# Fitting two helices to a methionine-rich surface

How do you grip a surface built largely from methionine and proline? Methionine is oily and flexible, proline is oily and rigid, and neither side chain offers much hydrogen bonding. That is the problem posed by this site on a cytochrome c-type biogenesis protein H Ig-like domain-containing protein from Halobacteriovoraceae. Every structure and binding effect described here is a computational prediction, with nothing measured.

The target sequence: MNIIKLSILSVIMYAAFSVQAESLSGIVNIKGKVPKGTLYIFAKKFGSAMPMPLAVQRIESPKYPVKFMLDESKKMIPSIPFKGPFVIVARISPSGSAMDKTGVEVKTSKPISLGAKDIQLTLIGNQ

The starting binder, a 68-residue minibinder: SELEAQLMVYRDFFVEQLEYLNKLKKEKKKSKDKDKLQKEIDELYKIIGLFFKEMKKLAAKIEKENKN

Computed backbone of the complex, before any changes:
Amino acid sequence: MNIIKLSILSVIMYAAFSVQAESLSGIVNIKGKVPKGTLYIFAKKFGSAMPMPLAVQRIESPKYPVKFMLDESKKMIPSIPFKGPFVIVARISPSGSAMDKTGVEVKTSKPISLGAKDIQLTLIGNQ
Amino acid sequence: SELEAQLMVYRDFFVEQLEYLNKLKKEKKKSKDKDKLQKEIDELYKIIGLFFKEMKKLAAKIEKENKN
Repeated sequence: MNIIKLSILSVIMYAAFSVQAESLSGIVNIKGKVPKGTLYIFAKKFGSAMPMPLAVQRIESPKYPVKFMLDESKKMIPSIPFKGPFVIVARISPSGSAMDKTGVEVKTSKPISLGAKDIQLTLIGNQ
Repeated sequence: SELEAQLMVYRDFFVEQLEYLNKLKKEKKKSKDKDKLQKEIDELYKIIGLFFKEMKKLAAKIEKENKN
């Protein structure tokens, strides 16, 4: 009887964690003077040199600090699994192009697991 | 429009994949481990095809909205 109750509780806790683990969220801050431009926040596979983004959020007129959430709705290619470990990148694009690297950029240094919350990224500009 | 902005984002990252593909082809020419690089090139071709498929879907949606 108690073994069955423990098994049911474990399934419920696992299912709850699985639902909560479908996204990545955090805040993008700035320090100093950054150029104006479109903010791109995207996730890439940690440890891969391939430049393919798994999910992208585009914010045309960012007001810092910017809260972000990368989940299944932000995937670029639906057939590619949204699984960790991740690198999270924040990039300011003065031209609005996702590939414009003339602004400022920051990346997470440690691998990020799916479900991570309170990811902190700080874009550092000139004083 | 929002769909047009989205298509431009896809195009930008699609171009980045093409640039990386060219880089891998150059590295393969001088690599002693060509099989490993060929596997990466093959996977990248698949990803490029998937990007193109999504871009075609977006273009079709834009065309449909413009007719309304």

Both binder helices meet the target's loops around M50 and M76, and helix 1 also reaches neighbouring strands and the loop around M99. Each design makes substitutions in the parent sequence, meaning the best binder so far.

## The M50 loop and the neighbouring strands

Does predicted binding get better or worse with Y20R and F51V? In helix 1, Y20 lies against target A49, M50 and P51, while F51 in helix 2 touches target M52, P53, M76 and I77. Much worse, most likely. Arginine keeps only P51 and valine only M52, suggesting that neither covers the loops as a ring does.

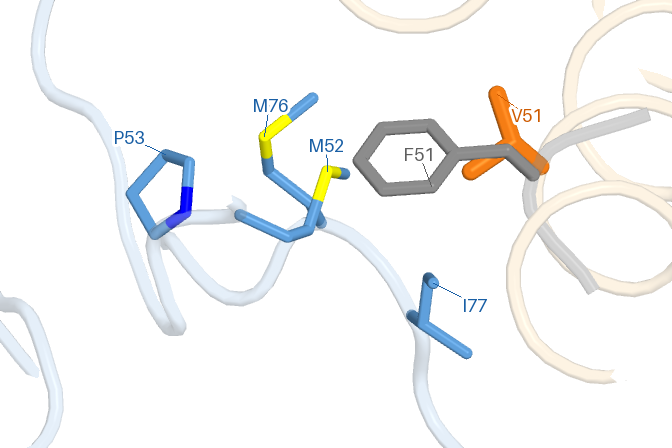
F51V near target M52, P53, M76 and I77, with the old side chain gray, the new one orange and the target blue. In every panel, a dashed line is a polar contact in that particular model; the text goes by what most predictions agree on, which may be fewer bonds.

How does pairing F51V with E40W compare with the parent sequence? The binder's E40, in helix 2, only grazes target M50. This design probably underperforms. Tryptophan gains target A49 and M50, but valine reaches just M52 and I77. The predicted loss is smaller than before, perhaps because Y20 is intact or because tryptophan compensates.

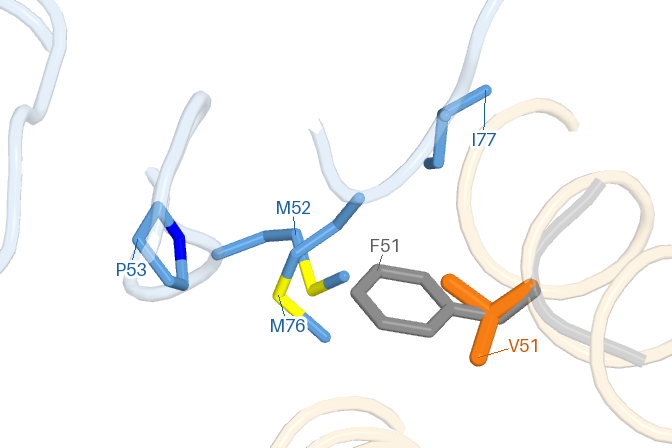
F51V beside target M52, P53, M76 and I77.

If built, would V9F with Q17F beat the parent sequence? On helix 1, V9 touches target Y40, and Q17 touches target P51 and M52. Probably not; it would fall far short. F17 keeps the same neighbours, and F9 adds target V56, R58, M76 and A98. However, binder D12 loses packing against S97 and A98, and binder F13 loses V56, so the added bulk may crowd existing contacts.

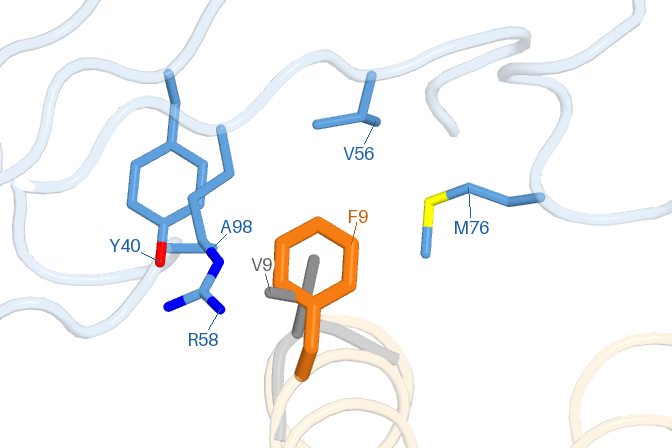
V9F among target Y40, V56, R58, M76 and A98.

Are F13Q and Y20L expected to strengthen or weaken binding? Helix 1 sets F13 among target F42, P53, V56, M76, A98 and M99, with Y20 on the M50 loop. The prediction is much weaker binding. Glutamine retains only P53 and M76, and leucine only P51. A polar amide seems ill suited to this oily hollow, though either substitution could contribute.

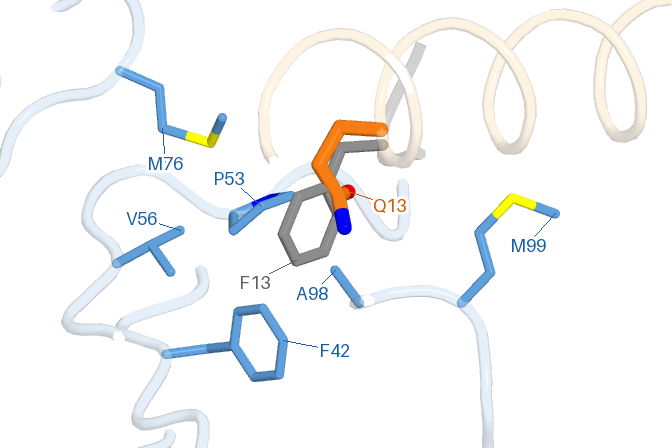
F13Q with target F42, P53, V56, M76, A98 and M99.

Where do V9A and F51Y stand against the parent sequence? V9 rests on target Y40, and F51 bridges the M50 and M76 loops. They probably underperform by a wide margin. Alanine scarcely reaches Y40. Tyrosine keeps M52, M76 and I77 and hydrogen-bonds to the backbone of target P53. That bond may not repay the cost of burying a hydroxyl, or the smaller residue at 9 may be responsible.

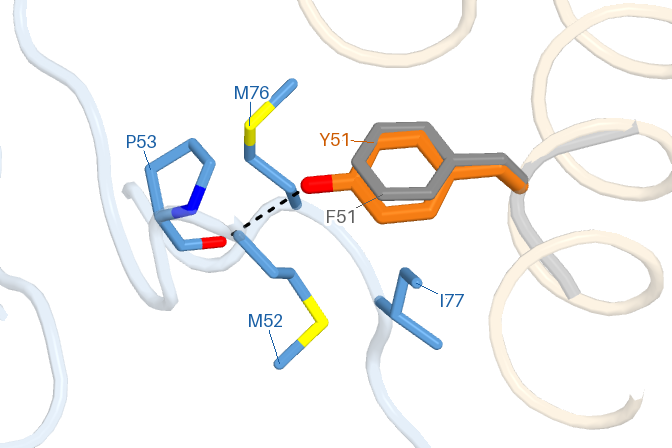
F51Y beside target M52, P53, M76 and I77.

## The M99 loop and the middle of the site

Would a binder carrying E16L and K61L outdo the parent sequence? E16 in helix 1 touches target P51 and M99 and forms a salt bridge with target K101; K61 in helix 2 has no lasting target contact. Most likely, yes. Leucine keeps P51 and M99 without the salt bridge, and L61 stays clear. Binder D12 gains M99 and binder Q17 hydrogen-bonds to the P51 backbone, although F51 loses target P53. Leucine plausibly suits these oily neighbours better than glutamate, but its effect is not isolated. Both substitutions join the parent sequence.

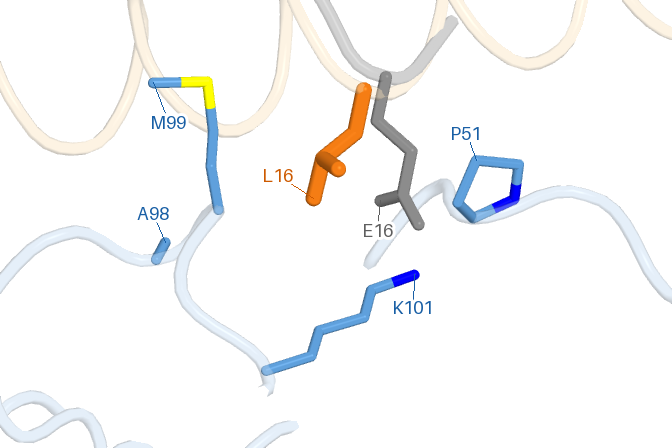
E16L near target P51, A98, M99 and K101.

Is modelled binding better or worse with Y10G and F13H? Y10 in helix 1 leans on target M76 and hydrogen-bonds to its backbone, while F13 occupies the hollow by target F42. Far worse, by prediction. Glycine hardly meets M76, and histidine holds only F42 and P53. Glycine may loosen the helix, and the smaller, more polar ring probably fills the hollow poorly.

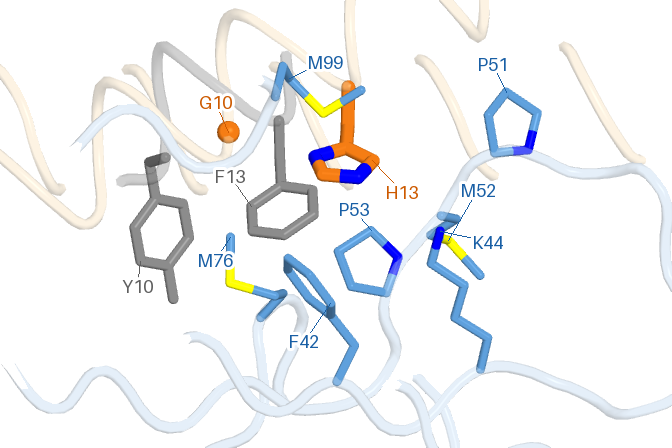
F13H and Y10G with target F42, P51, M52, P53, M76 and M99.

How do L44Y and F51L measure up? On helix 2, L44 touches target M50, and F51 now touches target M52, M76 and I77. They probably trail the parent sequence. Tyrosine gains no partner beyond M50, leucine loses M76, and binder L16 slips off target P51. Being hydrophobic may not be enough at 51 without phenylalanine's shape.

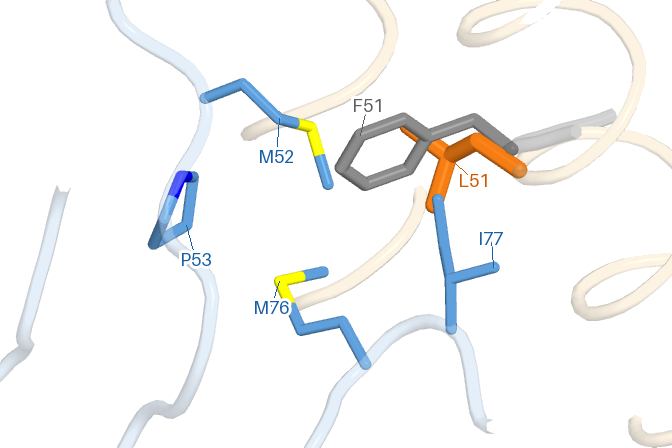
F51L beside target M52, P53, M76 and I77.

Could F13Q with F51R beat the parent sequence? These replace the ring in the target's F42 hollow and the ring between its M52 and I77. Probably not; it would fall well short. The binder shifts to another modelled pose, where glutamine touches target M76 and hydrogen-bonds to the K75 backbone, and arginine merely brushes K75, M76 and P78. The two rings together appear to hold the original arrangement.

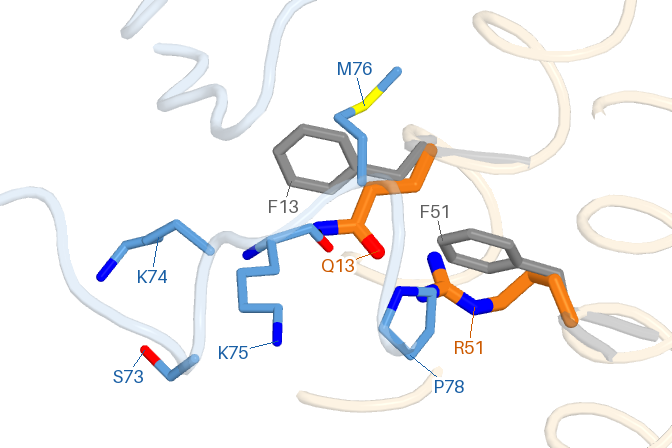
F13Q and F51R near target S73, K74, K75, M76 and P78, with the old binder laid onto the new pose.

Do F13V and Q17K help or hurt? F13 fills its hollow, while Q17 touches target P51 and M52 and hydrogen-bonds to the P51 backbone. They most likely hurt a great deal. Valine touches target P53, M76 and M99 but misses F42 and V56, and lysine keeps only M52. Short reach at 13 and the lost hydrogen bond are both plausible causes.

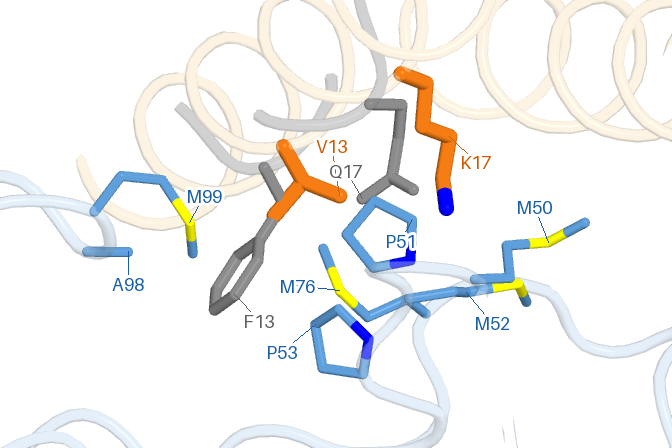
F13V and Q17K with target M50, P51, M52, P53, M76, A98 and M99.

## The edges of the interface

How does V15L with L44H compare with the parent sequence? V15 in helix 1 touches target M99, and L44 touches target M50. It probably underperforms. Both new residues keep those partners, so the contacts do not explain the result.

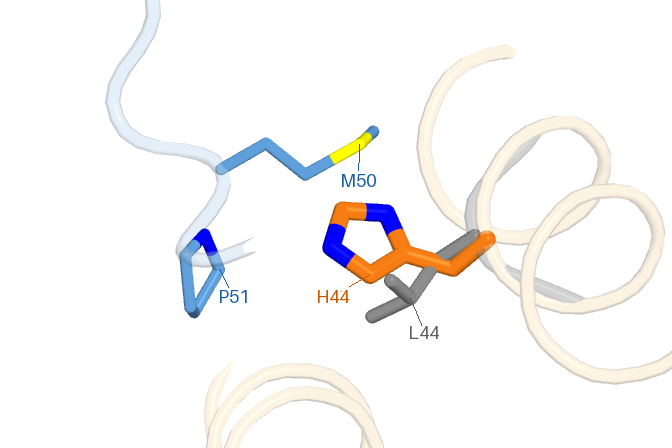
L44H beside target M50 and P51.

Once built, would Y10F with Y20D come out ahead? Y10 hydrogen-bonds to the target's M76 backbone, and Y20 covers its A49, M50 and P51. Probably not; it would lag far behind. Phenylalanine still touches M76 but cannot make the bond. Aspartate keeps only P51, which in turn loses its contact with binder L16 and its hydrogen bond with Q17. Like arginine and leucine, aspartate seems unable to cover this loop.

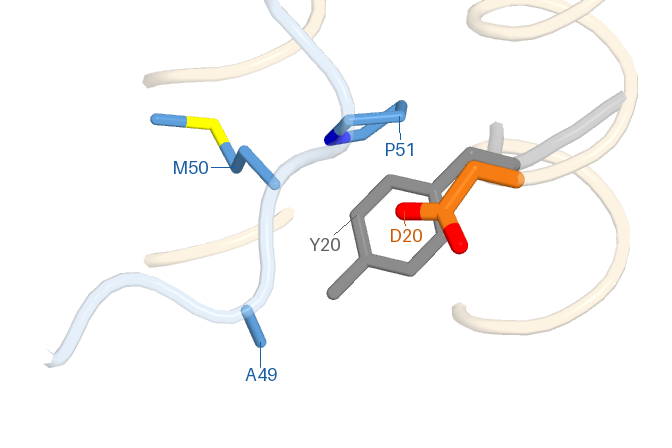
Y20D near target A49, M50 and P51.

Does computed binding rise or fall with A5I and E54R? A5 in helix 1 has no consistent target contact, and E54 in helix 2 touches target P78. It most likely rises. Isoleucine reaches target R58, and arginine lies against target I77. Binder F51 regains P53, while F13 loses M76 and both Q17 and F51 lose M52. Longer side chains may usefully extend the packing at the rim, though neither can be credited alone. Both substitutions enter the parent sequence.

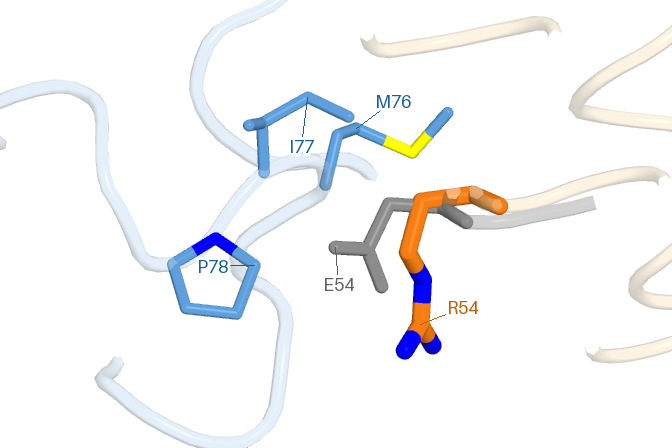
E54R beside target M76, I77 and P78.

How do Q17T and Y45E fare against this parent sequence? Q17 touches target P51 and hydrogen-bonds to its backbone; Y45 in helix 2 makes no regular target contact. They probably do worse. Threonine only skims target M50, P51 and M52, and E45 stays away. Like phenylalanine and lysine, threonine makes no bond to P51, suggesting that glutamine's length and amide both matter.

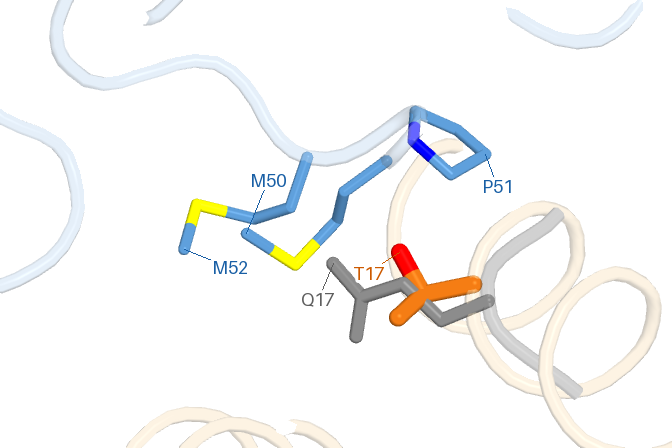
Q17T near target M50, P51 and M52.

Is I5V with Y10F predicted to bind better than the parent sequence? I5 rests on target R58, and Y10 touches and hydrogen-bonds to target M76. No; it is expected to fall short. Both partners remain, but the hydrogen bond disappears. Every replacement of Y10 loses that bond and is predicted to do worse, hinting that the hydroxyl matters, although valine's smaller size could contribute here.

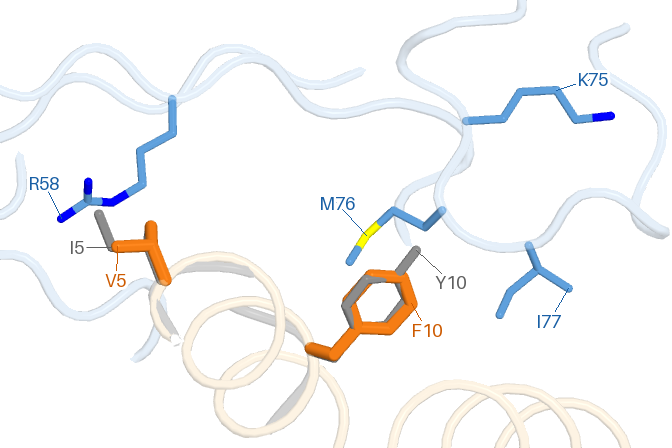
Y10F and I5V with target R58, K75, M76 and I77.

Is predicted binding stronger or weaker with F13A and L44A? F13 now touches target F42, P53, V56 and A98, and L44 touches target M50. Much weaker, most likely. A13 only grazes P53 and M76, and A44 barely reaches M50. Binder V9 also loses target Y40, and Q17 moves its hydrogen bond to the M52 backbone. Emptying the hollow may unseat helix 1.

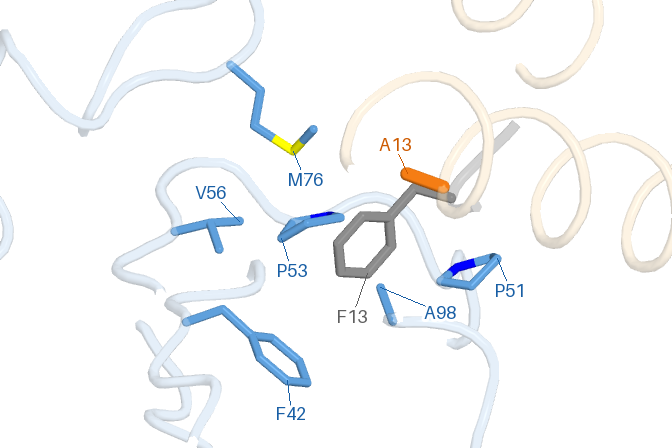
F13A with target F42, P51, P53, V56, M76 and A98.

## What this target wants

The best design carries A5I, E16L, E54R and K61L. It is predicted to bind better than the starting binder, with a confidently modelled interface.

Its sequence: SELEIQLMVYRDFFVLQLEYLNKLKKEKKKSKDKDKLQKEIDELYKIIGLFFKRMKKLAALIEKENKN

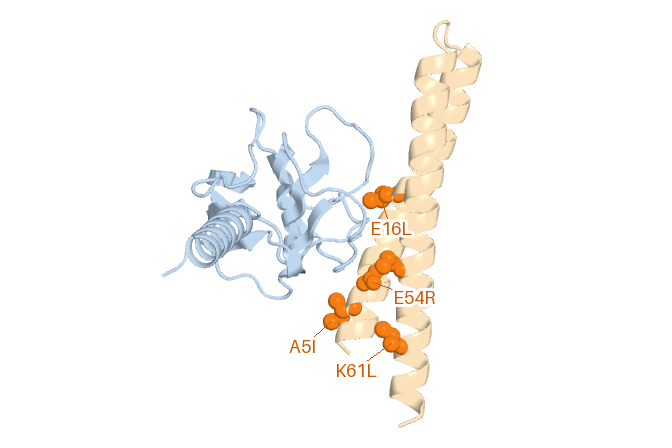
The final complex, with the target pale blue, the binder pale orange and side chains that differ from the start as orange spheres.

Substitutions always come in pairs, so these preferences are inferred. The predictions favor three aromatic anchors on the binder: F13 in the hollow by target F42 and V56, Y20 across the M50 loop, and F51 against P53, M76 and I77. Around them, they favor binder Y10 and Q17, which hydrogen-bond to the target backbone at M76 and P51, while D12 keeps its bonds to S97 and A98.

Elsewhere on the binder, the predictions favor moderately sized hydrophobic residues: valine at 9 and 15, and leucine at 16 and 44, the first of these leucines even at the price of a salt bridge. I5 and R54 appear to extend the rim, while L61 has no direct role in the modelled contacts. The predictions argue against shrinking the anchors, making them more polar, or dropping the backbone hydrogen bonds, and against bulk that gains new contacts by displacing established ones.